Designing a nanobody against a NADAR domain-containing protein

Target sequence: MVDEIDRFDGKYLFLSNFYICDVEYDGILYPHTEAAFHAQKVFDDETKMKFTNVTPKQSKRLGRKVKLREDWNEVKDNIMYEVCKAKFEQNPDIRKLLLETGDATLIEGNTWNDQYWGVCRGKGRNQLGKTLMRIREELRE

Starting nanobody, numbered sequentially like the target: QVQLVESGGALVQPGGSLRLSCAASGFTISYANMRWYRQAPGKEREWVAGMLIQVNYTSYEDSVKGRFTISRDDARNTVYLQMNSLKPEDTAVYYCNVRYLGRYWGQGTQVTVSS

This is the structural model for those sequences.
């Protein structure tokens, strides 16, 4: 049993928002949590549907182009929680993998200086890692 | 066009064995997560087994663990479900599934375990 997982790649790729898996959120099926998350930057379903058939990189690019809802900074942490929880609730095999991480600290280590969701060179809030550890505890129950 | 075709379903006695096949076309299974599901009459479709390729993880629903084995043959682009020690509660239509930009299902193959 490891004490810490600090990269969401290799055998831990399932922890990444780039991992391809079915995620249904508010009635729309997305191909990964990256798409599900970025689609929530807008309110209208027509624009959300543009995220249902794209790669994670394409989702990130499209997410930068949409007209951002005014309350995004107030809701983005809860939306990340909700889309990630949907991922693990809806995919029993990926849920088993999350629970098999035991009590390990989950850290989204990165090299692209994302210090909000992850940690780069020892710095960052690790909001994604905190969210995943919360979900792991809730799904044990 | 992604297609999945299941075969190998049959009527067998309790304690018997079957091997299901899922032949895939339109994509290469070596990079795709492949799963088996089943649906008994009047029940919701339930996950049975899966191979998560990118994380090298093979897993089973608890009631089939130790009895069922998922495997694949990359050269034939086919996934298998070896089912041993079959029980009446294993009676269902078995489906294979892939998520590859879209979600795809086979037509299903009927497995009946009955005396």
């Amino acid at each position: 049993m490891v004490d810490e997982i600090d990269r969401f790649d290799g055998k831990y790729l399932f922890l990444s928002n780039f991992y391809i898996c079915d995620v249904e959120y508010d009635g729309i099926l997305y191909p990964h949590t990256e798409a599900a998350f970025h689609a929530q930057k807008v309110f209208d379903d027509e624009t959300k549907m543009k995220f249902t058939n794209v790669t994670p990189k394409q989702s990130k690019r499209l997410g930068r182009k949409v007209k951002l809802r005014e309350d995004w900074n107030e809701v983005k942490d809860n939306i990340m929680y909700e889309v990630c929880k949907a991922k693990f609730e809806q995919n029993p095999d990926i849920r088993k993998l999350l629970l098999e991480t035991g009590d390990a600290t989950l850290i989204e280590g990165n090299t692209w200086n994302d210090q909000y969701w992850g940690v780069c060179r020892g710095k960052g809030r690790n909001q994604l890692g905190k969210t995943l550890m919360r979900i792991r505890e809730e799904l044990r129950e | 066009q992604v297609q999945l075709v299941e075969s190998g379903g049959a009527l067998v006695q309790p304690g018997g064995s079957l091997r299901l096949s899922c032949a895939a076309s339109g994509f290469t299974i070596s990079y795709a997560n492949m799963r088996w599901y089943r649906q008994a009459p009047g029940k919701e479709r339930e996950w049975v087994a899966g191979m998560l390729i990118q994380v090298n993880y093979t897993s089973y629903e608890d009631s089939v663990k130790g009895r069922f084995t998922i495997s694949r043959d990359d050269a034939r682009n086919t996934v298998y479900l070896q089912m041993n020690s079959l029980k009446p509660e294993d009676t269902a239509v078995y489906y294979c599934n892939v998520r590859y930009l879209g979600r795809y299902w086979g037509q299903g193959t009927q497995v009946t375990v009955s005396s």

All structures and binding outcomes here come from computed predictions, not from measurements.

Q: In the starting design, the first parent, CDR1's Asn33 hydrogen-bonds to target Tyr19, and CDR3's Leu101 grazes target Thr52 and Asn53. With Asn33 to Trp and Leu101 to Ser, would you expect a stronger or weaker binder?

A: Much weaker, by prediction, so the parent stays. No reliable binding position emerges. Tryptophan may be too bulky, but the effects of the two edits cannot be separated.

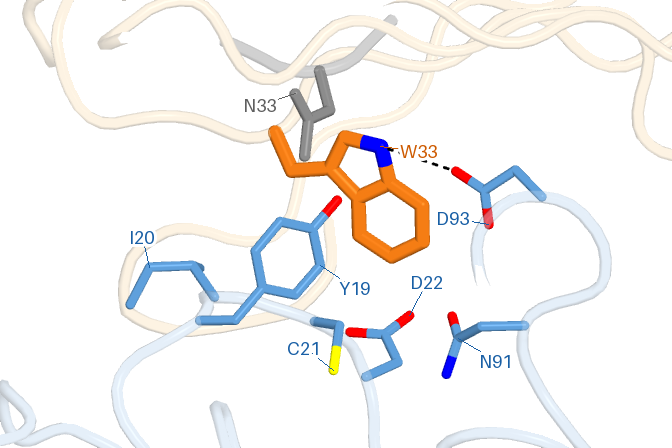
Asn33 to Trp near target Tyr19, Ile20 and Cys21, with the old side chain gray, the new one orange and target residues blue. Each close-up shows one of several predicted models, with close polar atoms joined by dashes; the discussion ignores those that don't recur across predictions.

Q: The binder's Gly50, in CDR2, lies lightly against target Asp93. How does Gly50 to Ala fare against the parent?

A: It fares worse in the prediction and is dropped. Ala50 presses against Asp93, but binder Trp47 loses target Lys96, Tyr57 loses its packing with target Glu100, and Gln54 moves from target Leu13 to Tyr19 and Ile20. Even a methyl group seems to unsettle the neighbors.

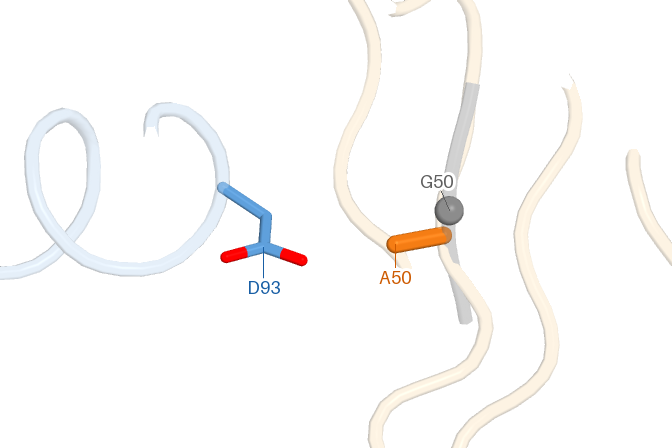
Gly50 to Ala beside target Asp93.

Q: CDR2's Leu52 rests against target Asp93. True or false: Leu52 to Arg would cost the binder some binding.

A: True; the predicted loss is large, and Leu52 stays. The complex cannot be modelled convincingly. Despite the nearby negative charge, a long, charged side chain probably fits this spot poorly.

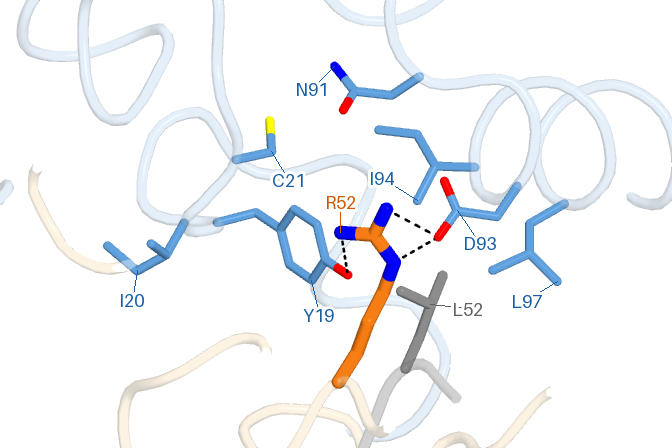
Leu52 to Arg near target Tyr19, Asp93 and Ile94.

Q: CDR3's Arg99 lies against target Asp22 and Pro31 and forms a salt bridge with Asp22. What happens to affinity with Arg99 to Ala?

A: Predicted affinity rises, and this design becomes the parent. Ala99 only brushes Asp22, but binder Arg35 gains a hydrogen bond to target Asn91 and packs against Asp93, while Leu52 reaches target Ile94. Binder Arg103 already pairs with Asp22, so Arg99 may have been redundant bulk that hindered closer seating.

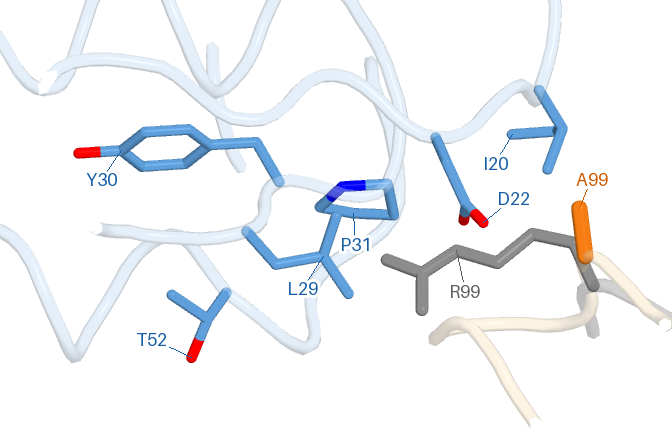
Arg99 to Ala near target Asp22 and Pro31.

Q: CDR3's Gly102 makes slight contact with target Asp22. Is the Gly102 to Gln design a stronger or weaker binder than the parent?

A: Far weaker, as computed, and it is set aside. Gln102 still only skims Asp22, while the binder's Arg35 loses its bond to target Asn91 and Leu52 loses target Ile94. In this parent, glutamine seems to disturb the seating without finding a partner.

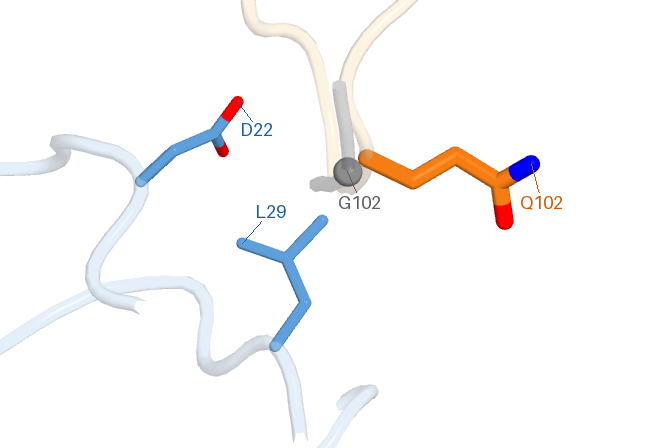
Gly102 to Gln near target Asp22 and Leu29.

Q: In CDR1, Asn33 now only grazes target Tyr19 and Ile20, and Met34 has no lasting target contact. Predict the consequence of Asn33 to Ile with Met34 to Leu for target engagement.

A: Stronger engagement is predicted, and both edits carry forward. Ile33 nestles against target Tyr19 and Cys21, while Leu34 makes no steady contact. Binder Tyr100 and Leu101 settle onto target Ile20, though Arg35 stops packing against target Asp93. A nonpolar side chain plausibly suits this hydrophobic patch, but the credit belongs to the pair.

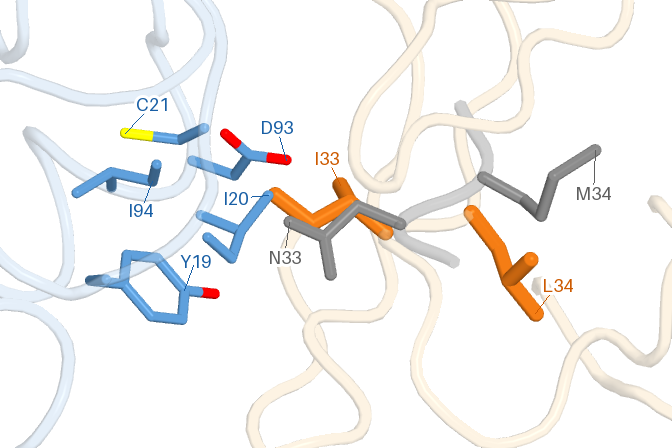
Asn33 to Ile, made with Met34 to Leu, near target Tyr19, Ile20 and Cys21.

Q: The binder's Gly50 still just brushes target Asp93. If Gly50 to Asn were made, would you call the result stronger or weaker?

A: Much weaker in the model, so glycine stays. Asn50 hydrogen-bonds to Asp93, but the binder shifts, pulling Ile33 off target Tyr19 and Cys21 and breaking Arg35's bond to target Asn91. There is probably too little room for a side chain.

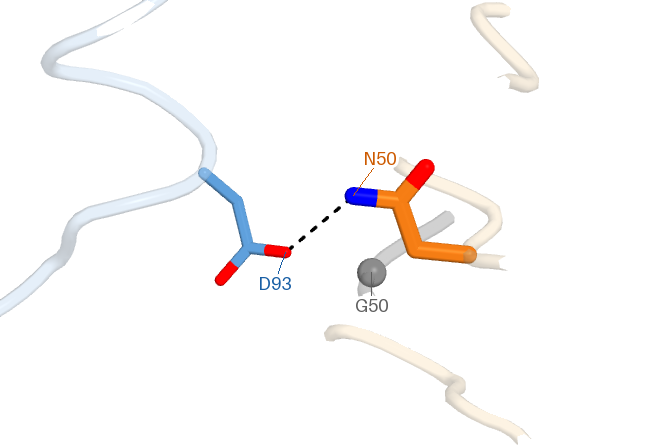
Gly50 to Asn beside target Asp93.

Q: The binder's Leu52 now lies against target Asp93 and Ile94. How does Leu52 to Ile compare with the parent?

A: It is predicted to fare far worse and is discarded. No dependable binding arrangement is found. Isoleucine matches leucine in size but branches nearer the backbone, so shape appears to matter as well as hydrophobicity.

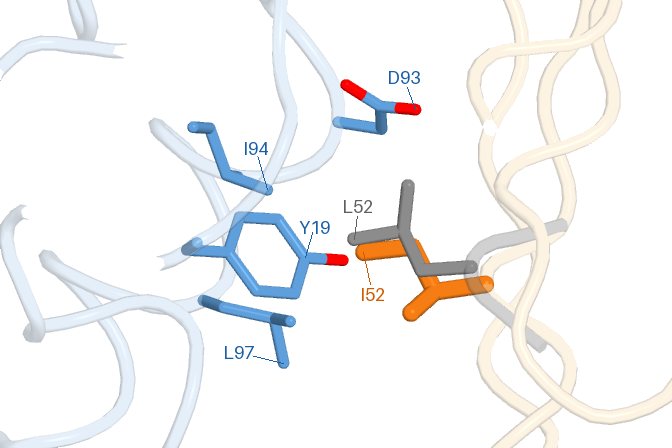
Leu52 to Ile near target Asp93, Ile94 and Leu97.

Q: CDR2's Tyr57 contacts target Lys96, Leu97 and Glu100, hydrogen-bonding to Glu100. CDR3's Arg103 contacts target Leu29 and forms a salt bridge with Asp22. True or false: Tyr57 to Arg with Arg103 to Leu would cost binding.

A: True; much of the predicted binding is lost, and neither edit is kept. The binder's placement becomes uncertain. Losing the aromatic ring, the salt bridge or both could be responsible.

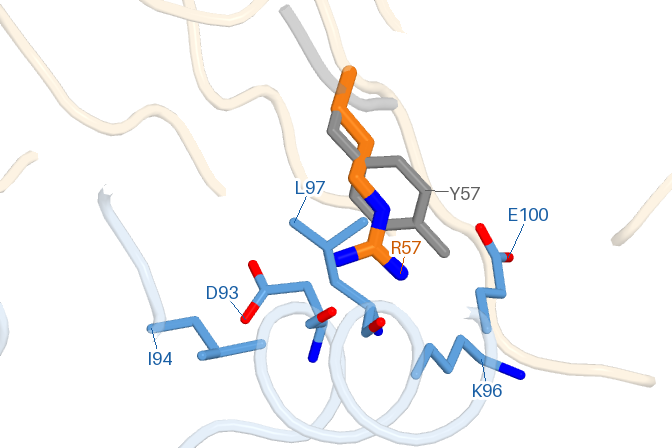
Tyr57 to Arg, laid onto the parent's pose, near target Lys96, Leu97 and Glu100.

Q: The binder's Ile33 sits against target Tyr19 and Cys21. What happens to affinity with Ile33 to Val?

A: Computed affinity falls, so Ile33 remains. Val33 makes only glancing contact with target Tyr19, Ile20 and Asp93, and binder Asp62 loses its salt bridge with target Lys96. One carbon shorter, valine probably cannot fill the space.

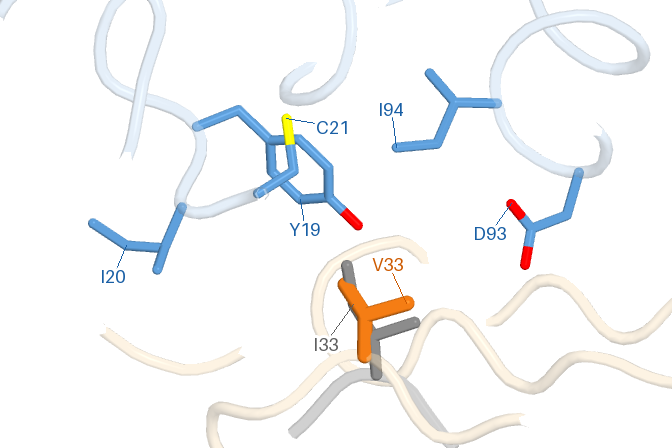
Ile33 to Val near target Tyr19, Ile20 and Cys21.

Q: CDR3's Tyr100 leans on target Ile20. Is the Tyr100 to Leu design stronger or weaker than the parent?

A: Weaker, by prediction, and the parent stands. Leu100 hardly reaches Ile20, which suggests that the broad ring covers it better.

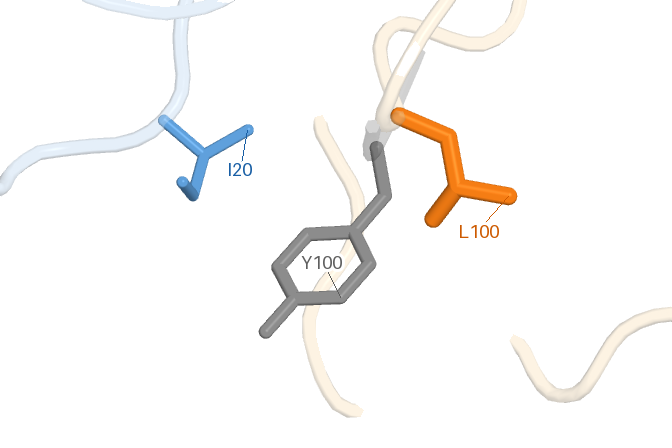
Tyr100 to Leu beside target Ile20.

Q: In the present parent, the binder's Gly102 has no consistent target contact. Predict the consequence of Gly102 to Gln for engagement.

A: Engagement is predicted to strengthen, making this the new parent. Gln102 hydrogen-bonds to target Asn53, and binder Leu101 gains target Thr55. The same edit did badly before Ile33 and Leu34 arrived, so that pair may have positioned CDR3 where glutamine can find a partner.

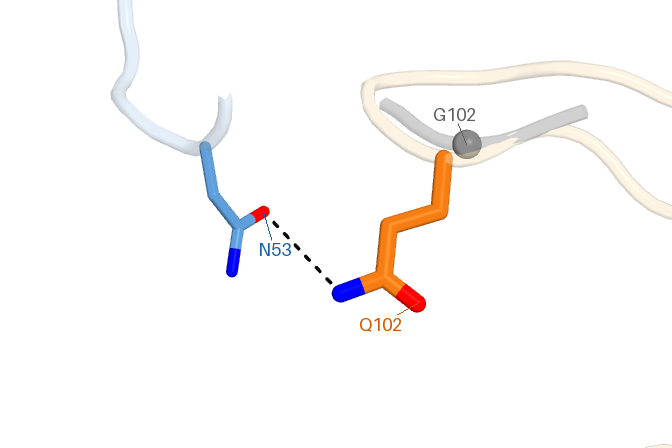
Gly102 to Gln beside target Asn53.

Q: CDR2's Ser59 lightly contacts target Asp93 and Lys96. Would Ser59 to Ala give a stronger or weaker binder?

A: Neither; predicted binding is comparable, and the parent is retained. Ala59 rests against Asp93, and the serine hydroxyl seems to contribute little.

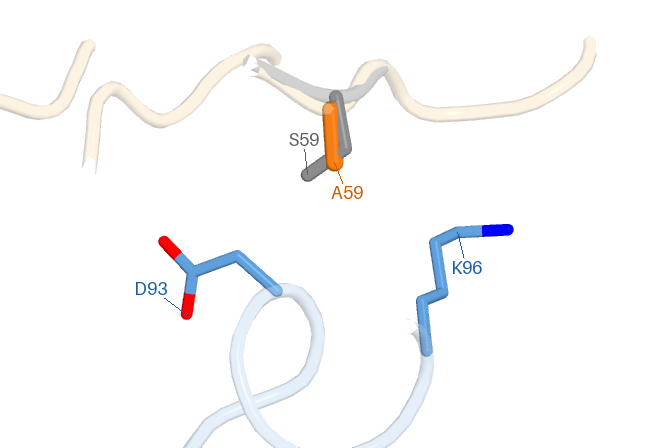
Ser59 to Ala near target Asp93 and Lys96.

Q: The binder's Gly50 remains in faint contact with target Asp93. How does Gly50 to Ala fare in this parent?

A: It fares far worse as modelled and is not kept. Ala50 only skims Asp93, while framework Trp47 loses target Pro92, Asp93 and Lys96. Binder Gln54 again picks up target Tyr19 and Ile20. Added bulk here likely pries Trp47 off the target's helix.

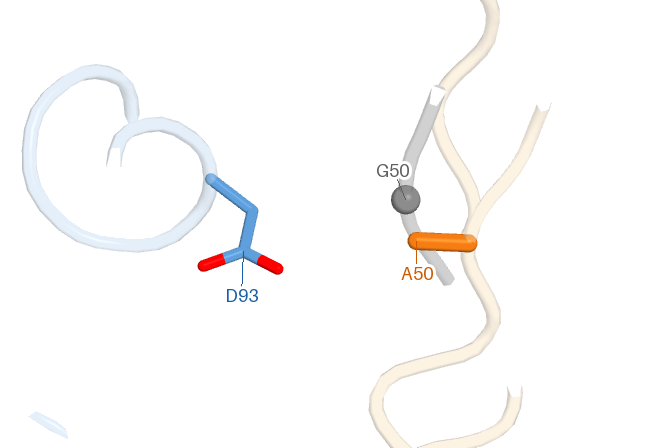
Gly50 to Ala beside target Asp93.

Q: The binder's Tyr57 lies against target Leu97 and Glu100, hydrogen-bonding to Glu100. True or false: Tyr57 to Ile would cost binding.

A: True, with a large predicted loss, so Tyr57 stays. Ile57 contacts target Lys11 and Leu97 but misses Glu100. Other contacts rearrange: target Tyr19 trades binder Ile33 for Leu52 and Gln54, Gln54 leaves target Leu13, and Val55 leaves Lys11. Tyrosine's ring and hydroxyl probably help hold CDR2 in place.

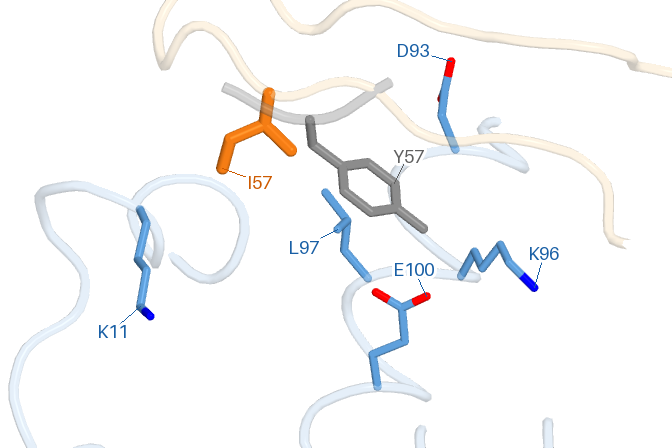
Tyr57 to Ile near target Lys11, Leu97 and Glu100.

The best design carries Asn33 to Ile, Met34 to Leu, Arg99 to Ala and Gly102 to Gln. Its interface is confidently modelled, and its predicted binding is far better than the starting design's.

Final sequence: QVQLVESGGALVQPGGSLRLSCAASGFTISYAILRWYRQAPGKEREWVAGMLIQVNYTSYEDSVKGRFTISRDDARNTVYLQMNSLKPEDTAVYYCNVAYLQRYWGQGTQVTVSS

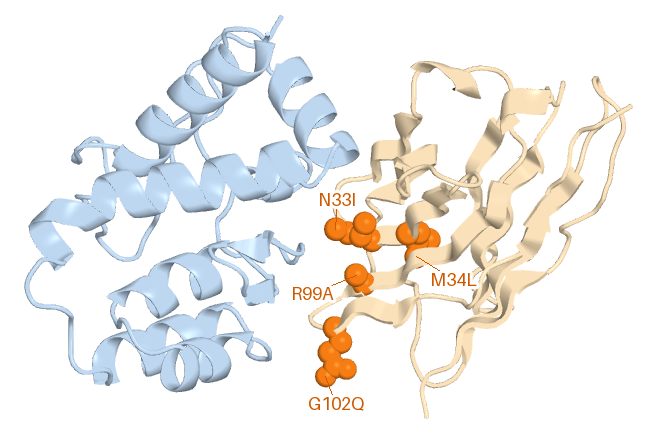
The final complex, with the target pale blue, the binder pale orange and side chains that differ from the start as orange spheres.

Along the target's helix from Pro92 to Glu100, the predictions favor a binder with Leu52 against Asp93 and Ile94, Tyr57 reaching Leu97 and Glu100, and glycine at 50. At the target's loop from Tyr19 to Cys21, they favor nonpolar side chains of sufficient size: isoleucine over valine at binder position 33, and tyrosine over leucine at 100. In CDR3 they prefer alanine to arginine at 99, and glutamine at 102 for target Asn53, though only alongside Ile33 and Leu34.

The modelled interface also uses binder Trp47 against the helix, Gln54 and Val55 against target Leu13, and Leu101 against target Ile20, Pro31 and Thr55. Salt bridges join binder Arg35, Asp62 and Arg103 to target Asp93, Lys96 and Asp22, respectively. None of these binder residues was edited alone.

The predictions argue against adding a side chain at 50, replacing Leu52 even with its isomer, or giving up Tyr57. They also caution against accepting a new local contact that displaces established ones.